# Designing a nanobody against an ABM domain-containing protein

The target is an ABM domain-containing protein from Pseudomonadota.

Target sequence: MTAMNVVHMRVKPGKEDDYVRLHQEMDIRSMPGGRNFWLIRSGERSFVVVGEWDSLEAMANARPAMVANLDKLRPLLEDLGGGRGLTEPWSGEVSLHVKP

Starting nanobody, numbered sequentially rather than by an antibody scheme: QVQLQESGGGLVQAGGSLRLSCATSTHSLSRYDMAWFRQAPGKEREFVAVLAGVGDSADYANSVKNRFTISRDNAKNTVYLQMNSLKPEDTAVYYCAALEFMSLEIKNLDKYNWGQGTQVTVSS

Predicted structure:
Amino acid sequence: MTAMNVVHMRVKPGKEDDYVRLHQEMDIRSMPGGRNFWLIRSGERSFVVVGEWDSLEAMANARPAMVANLDKLRPLLEDLGGGRGLTEPWSGEVSLHVKP
Amino acid sequence: QVQLQESGGGLVQAGGSLRLSCATSTHSLSRYDMAWFRQAPGKEREFVAVLAGVGDSADYANSVKNRFTISRDNAKNTVYLQMNSLKPEDTAVYYCAALEFMSLEIKNLDKYNWGQGTQVTVSS
Repeated sequence: MTAMNVVHMRVKPGKEDDYVRLHQEMDIRSMPGGRNFWLIRSGERSFVVVGEWDSLEAMANARPAMVANLDKLRPLLEDLGGGRGLTEPWSGEVSLHVKP
Repeated sequence: QVQLQESGGGLVQAGGSLRLSCATSTHSLSRYDMAWFRQAPGKEREFVAVLAGVGDSADYANSVKNRFTISRDNAKNTVYLQMNSLKPEDTAVYYCAALEFMSLEIKNLDKYNWGQGTQVTVSS
């Protein structure tokens, strides 16, 4: 069953282009079971990463690589506040997909 | 927020065994890495074991490897820590903790949801 992860991050002032460039350099499409990946710019310094996966297991198997990628991004990231740390994630199986 | 409640602590002689339980409020344990940490008096909270939300992947602190086993019962939404060959240095308050599976900030303790803890005392 299709799975997705969604991660909100805020980038330090002046690091937005570096952040986008680092994502362009990451070959996240090479992860087994990965389908589509999007980087959404939701504000001046606000970004949302969206990943689409073949299954929860495929996403779970990619976890070590995703941790390593976060470590590369960490110097560019601002704390979200309120105990949220550097990232605010959601994930799960897709319960409903409405197609045109 | 997932709610966590530990039980099963107590007093045991060195060489003995205990099984800790962590009842969770979630109906979907696969959404969380479930972990055990412990804190001895005057010490910082230290990692003991973690079980990934999906699959059977577990990891352990070197000090407990081959003596402790983390497991889950998805039907009961409960996580366990089987502790064998207990030593006096295992004496601590044991905490159950949950991290959203895709958080990836695995070293950031502020991202975890914590139980209230259960005391384990190992006598010589």

All structures and binding effects described here are computed, not measured.

## Round 1

Binder S103 grazes target P89, binder I106 grazes target R63, and binder D56 has no steady contact. What does D56S/S103D/I106M do?

The variant is predicted to bind more tightly and becomes the parent, the design that new mutations build on. D103 now packs against target P89 and M106 against target R63, while S56 stays free. Closer packing probably helps, though no mutation is tested alone.

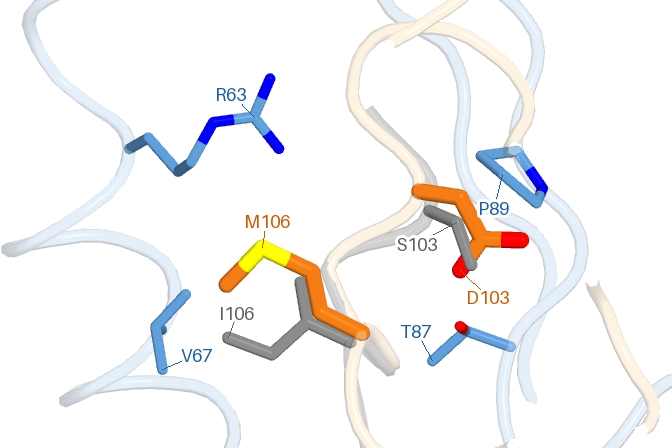
S103D/I106M near target R63 and P89, with old side chains gray, new ones orange and target residues blue. These views use one predicted model apiece and draw its polar contacts as dashes; the text counts only contacts that most of the models share.

## Round 2

Binder M102 lies against target M59, R63 and M66, and binder D103 against target P89. How does M102R/D103K fare?

It is predicted to weaken binding sharply, so the parent stays. No reliable pose emerges, but added positive charge plausibly suits neither the target's methionines nor its R63.

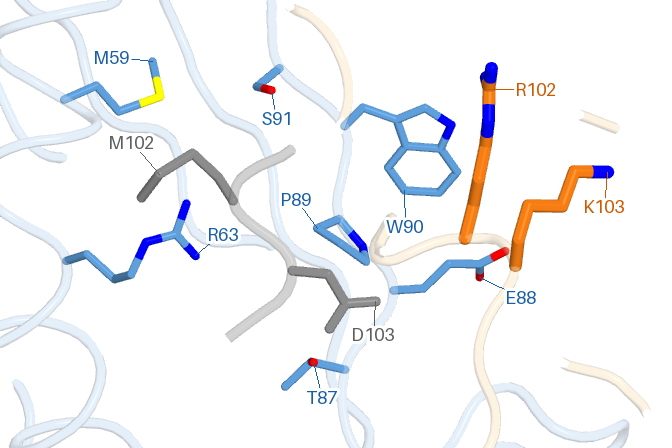
M102R/D103K overlaid on the parent's pose, near target M59, R63 and P89.

## Round 3

Binder A52 grazes target R63. Binder F101 rests on target A60 and makes a backbone hydrogen bond to target S91, while binder L104 covers target M66 and V67. What follows from A52G/F101K/L104F?

Much weaker binding is predicted, and the variant is dropped. It cannot be placed with confidence; a charge at nonpolar position 101 or extra bulk at 104 could be responsible.

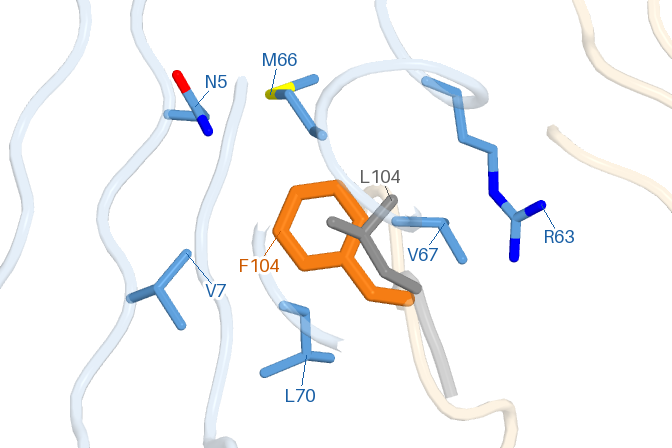
L104F among target R63, M66, V67 and L70.

## Round 4

Binder K111 lies along target R84 and hydrogen-bonds to the target backbone at R84 and T87. With binder F101 and L104 seated as before, what does F101I/L104F/K111S do?

This set is predicted to destabilize the complex greatly and is discarded. Again the pose is uncertain. L104F recurs, making it a suspect, but losing the ring at 101 or the lysine's bonds may also matter.

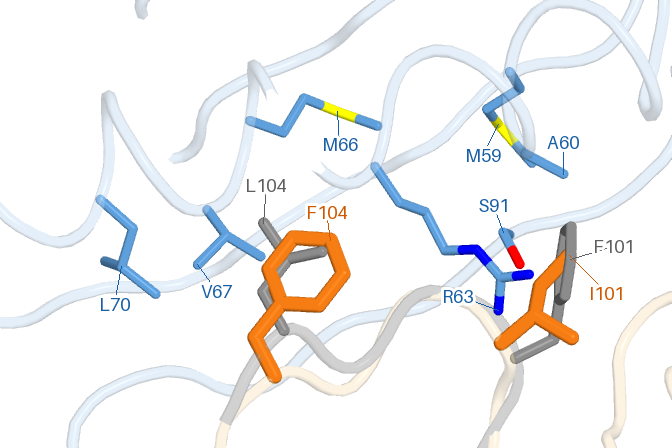
F101I/L104F near target A60, M66, V67 and S91.

## Round 5

Binder A52 only brushes target R63, and binder E100 has no lasting contact. How does A52L/E100R compare with the parent?

It is predicted to strengthen binding, and both mutations are kept. R100 hydrogen-bonds to the backbone of target P89, binder V54 gains target A60, and L52 still only brushes target R63. Arginine's long reach to a backbone carbonyl is the likelier contributor.

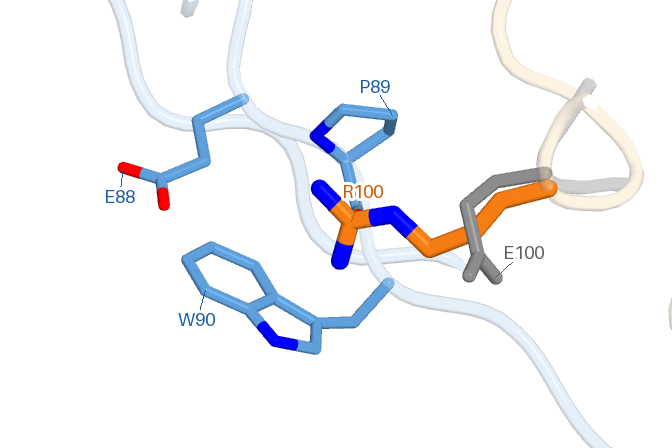
E100R beside target E88, P89 and W90.

## Round 6

Neither S30 nor G53 of the binder touches the target steadily. Does S30R/G53A make a difference?

Predicted binding is essentially unchanged, and the parent stays. Neither new residue finds a steady partner, which probably explains the result.

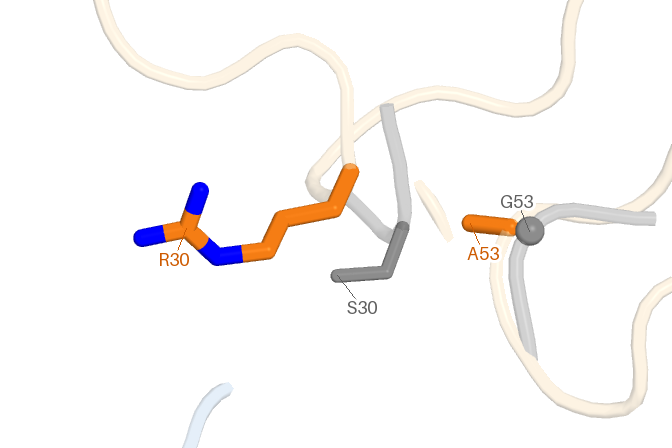
S30R/G53A, with no target residue close enough to draw.

## Round 7

Binder L52 skims target R63, binder V54 meets target L56, E57 and A60, and binder L104 covers target M66 and V67. What comes of L52I/V54A/L104I?

The variant is predicted to bind more weakly and is set aside. I52 packs against target R63 and I104 adds target L70, but A54 loses contact and binder F101 leaves target A60. Alanine seems too short to cover this part of the helix.

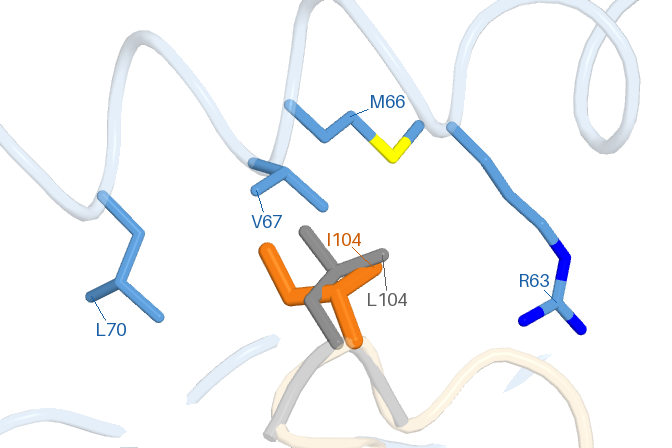
L104I near target M66, V67 and L70.

## Round 8

Binder D33 forms a salt bridge with target R63, binder V54 meets target L56, E57 and A60, and binder D103 rests on target P89. What does D33W/V54M/D103A change?

It is predicted to destabilize the complex and is not kept. The pose shifts: W33 lies on target L56, M59 and A60, M54 retains only target L56, and A103 makes a backbone hydrogen bond to target R63. The new contacts apparently cannot replace the salt bridge and the hydrogen bonds lost by binder R100 and F101.

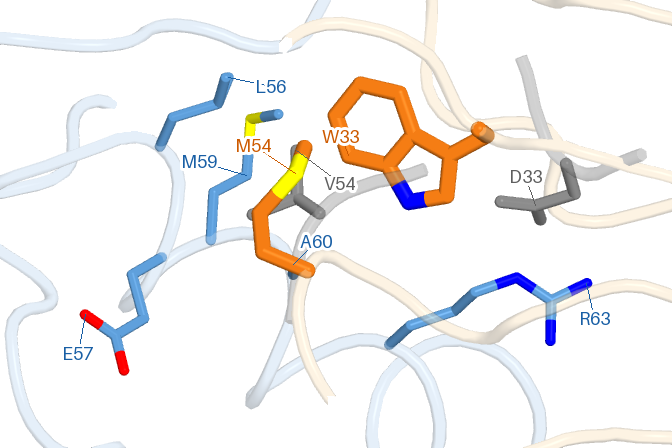
D33W/V54M near target L56, M59, A60 and R63.

## Round 9

Binder V54 and F101 both touch target L56 and A60, and binder R100 bonds to the backbone of target P89. How does V54I/R100H/F101V perform?

Weaker binding is predicted, so the parent stands. I54 loses target E57, H100 has no steady contact, and V101 merely grazes target S91. The shorter side chains at 100 and 101 probably cannot reach their former partners.

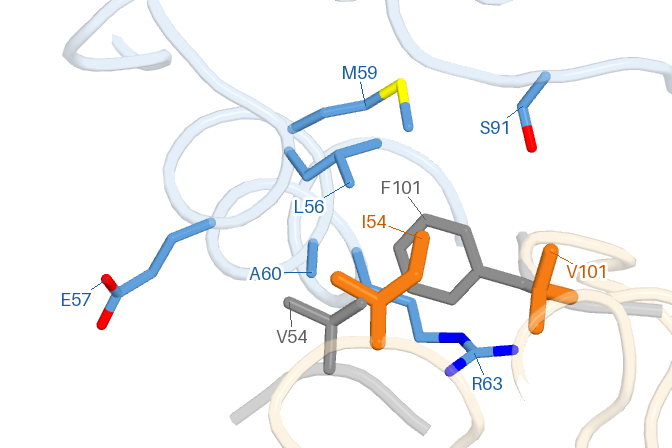
V54I/F101V near target L56, E57, A60 and S91.

## Round 10

Binder D33 pairs with target R63, and binder L104 sits on target M66 and V67. What is the effect of D33E/L104F?

The pair is predicted to weaken binding greatly and is dropped. E33 keeps the salt bridge, while F104 touches target V7, R63 and M66 but loses target V67. Every L104F variant so far fares badly, suggesting the ring fits poorly, although it is never tested alone.

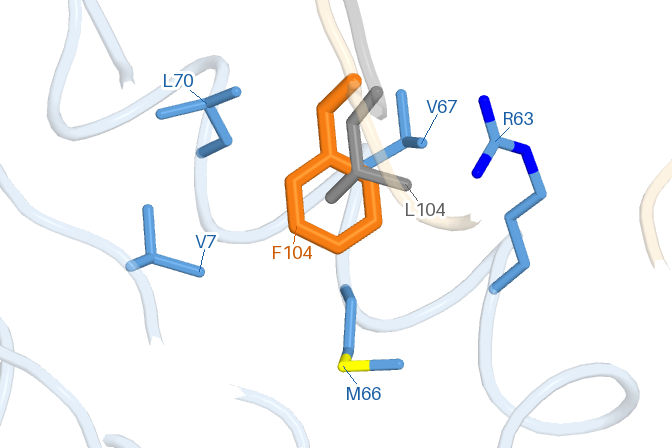
L104F among target V7, R63, M66 and V67.

## Round 11

Binder E105 packs against target G85 and L86 and hydrogen-bonds to target L86 and T87. Binder K111 bonds to the target backbone at R84 and T87. What happens with E105F/K111D?

The variant is predicted to bind far more weakly and is discarded. No dependable pose is found. Phenylalanine cannot make glutamate's hydrogen bonds, nor can aspartate donate lysine's, so the hold on this target loop is probably lost.

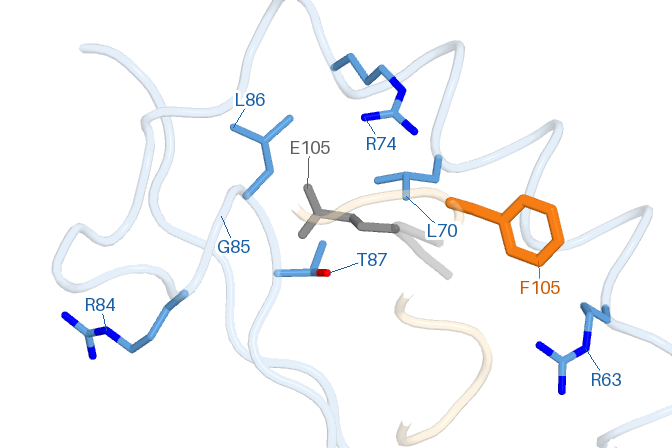
E105F overlaid on the parent's pose, near target G85, L86 and T87.

## Round 12

Binder S30, R31 and G53 all lack steady target contacts. Where does S30R/R31L/G53A lead?

It is predicted to stabilize the complex and becomes the parent. R30 forms a salt bridge with target E93, L31 packs against target L56, and binder F101 gains target M59; A53 remains free. Only R31L separates this variant from round 6, so it makes the difference in this background, perhaps by seating the loop so that R30 can reach its partner.

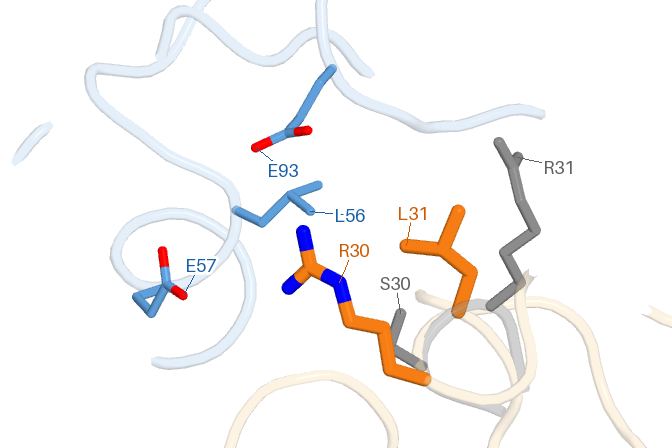
S30R/R31L near target L56, E57 and E93.

## Round 13

Binder R30 pairs with target E93, binder L31 touches target L56, and binder E105 holds the target loop from G85 to T87. What does R30S/L31R/E105D do?

Binding is predicted to be much weaker, and the parent remains. S30 loses the salt bridge, R31 only skims target G92, and D105 trades the loop for a salt bridge with target R74. Both the reversions and the shorter acid may contribute.

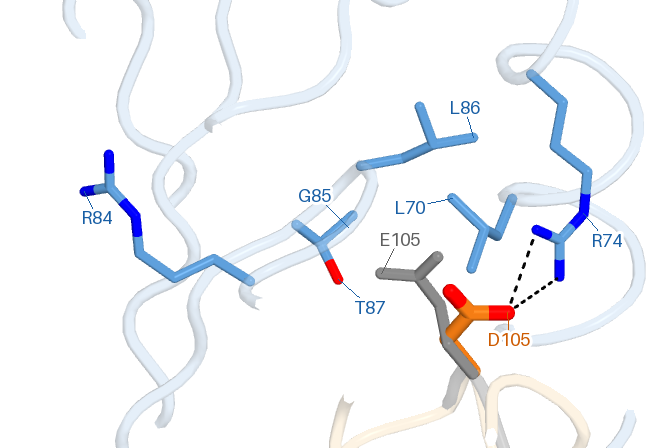
E105D near target R74, G85, L86 and T87.

## Round 14

Binder D103 rests on target P89, and binder E105 bonds to target L86 and T87. How does D103N/E105D turn out?

It is predicted to destabilize the complex severely and is rejected. N103 keeps target P89, while D105 again leaves the loop for target R74. With round 13, this suggests that aspartate is too short for the loop's hydrogen bonds and that the salt bridge is a poor substitute.

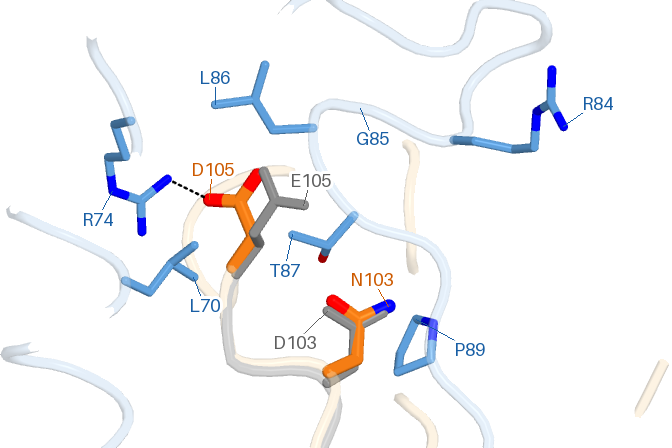
D103N/E105D near target R74, L86, T87 and P89.

## Round 15

Binder L52 now packs against target R63, while binder R100 and D103 both contact target P89. What results from L52Y/R100S/D103H?

The variant is predicted to bind much more weakly and is not retained. Y52 loses contact, S100 only grazes target R63, and H103 keeps target P89 while adding a backbone bond to target R63. Binder R30 loses its salt bridge, and binder V54 leaves target L56 and E57. Removing arginine's anchor or adding tyrosine's bulk may unsettle the neighboring loops.

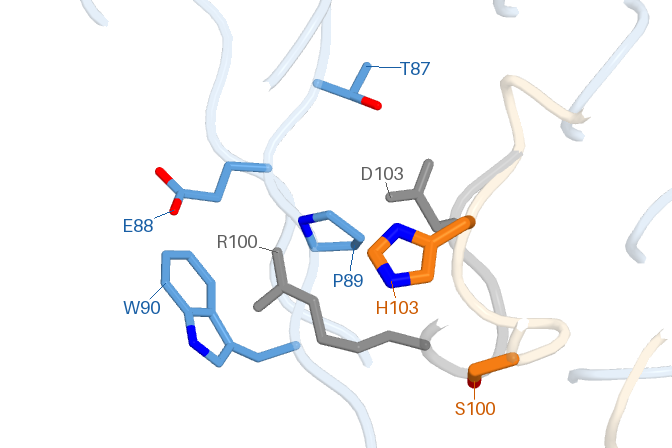
R100S/D103H near target T87, E88, P89 and W90.

## Round 16

Binder D33 pairs with target R63, binder R100 holds target P89, and binder L104 covers target M66 and V67. What does D33M/R100K/L104M bring?

It is predicted to weaken binding, leaving the parent in place. K100 and M104 preserve their predecessors' contacts, but M33 merely packs against target R63. Losing that charge pair is a likely cause, even though binder R30 gains a salt bridge with target E57.

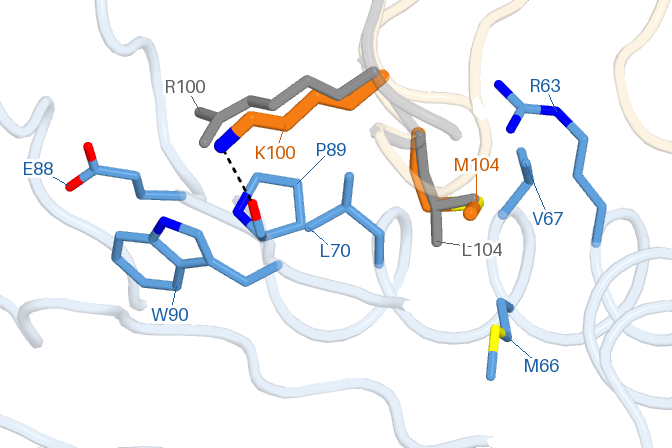
R100K/L104M near target R63, M66, V67 and P89.

## What the target wants from a binder

The best design comes from round 12 and is predicted to bind far more tightly than the starting nanobody. It carries S30R/R31L/A52L/G53A/D56S/E100R/S103D/I106M.

Final sequence: QVQLQESGGGLVQAGGSLRLSCATSTHSLRLYDMAWFRQAPGKEREFVAVLLAVGSSADYANSVKNRFTISRDNAKNTVYLQMNSLKPEDTAVYYCAALRFMDLEMKNLDKYNWGQGTQVTVSS

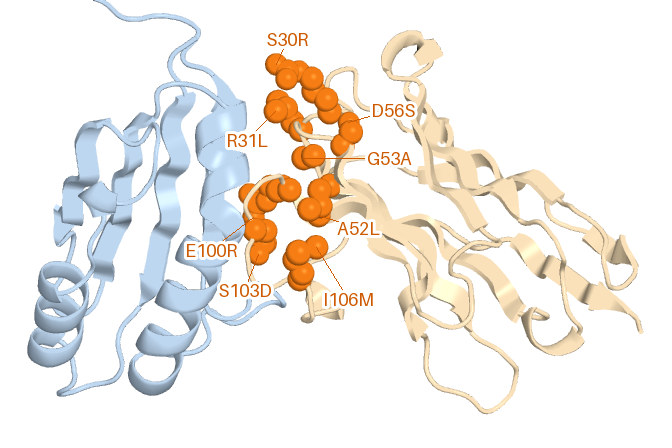
The final complex, with the target pale blue, the binder pale orange and side chains that differ from the start as orange spheres.

Along the target's helical face from L56 to V67, the predictions favor nonpolar binder side chains: L31, L52, V54, F101, M102 and L104. Around them, they favor an acid at binder 33 for target R63, and arginine at binder 30, alongside L31, for target E93.

On the target's R84 to T87 loop and the adjoining strand, they favor long polar side chains that reach the backbone: binder E105, K111 and R100, with binder D103 resting on target P89.

They disfavor shortening binder 54, 100, 101 or 105, removing the acid at 33, placing positive charge at 101 or 102, and putting phenylalanine at 104. These mutations all come in combinations, so their individual costs remain inferences.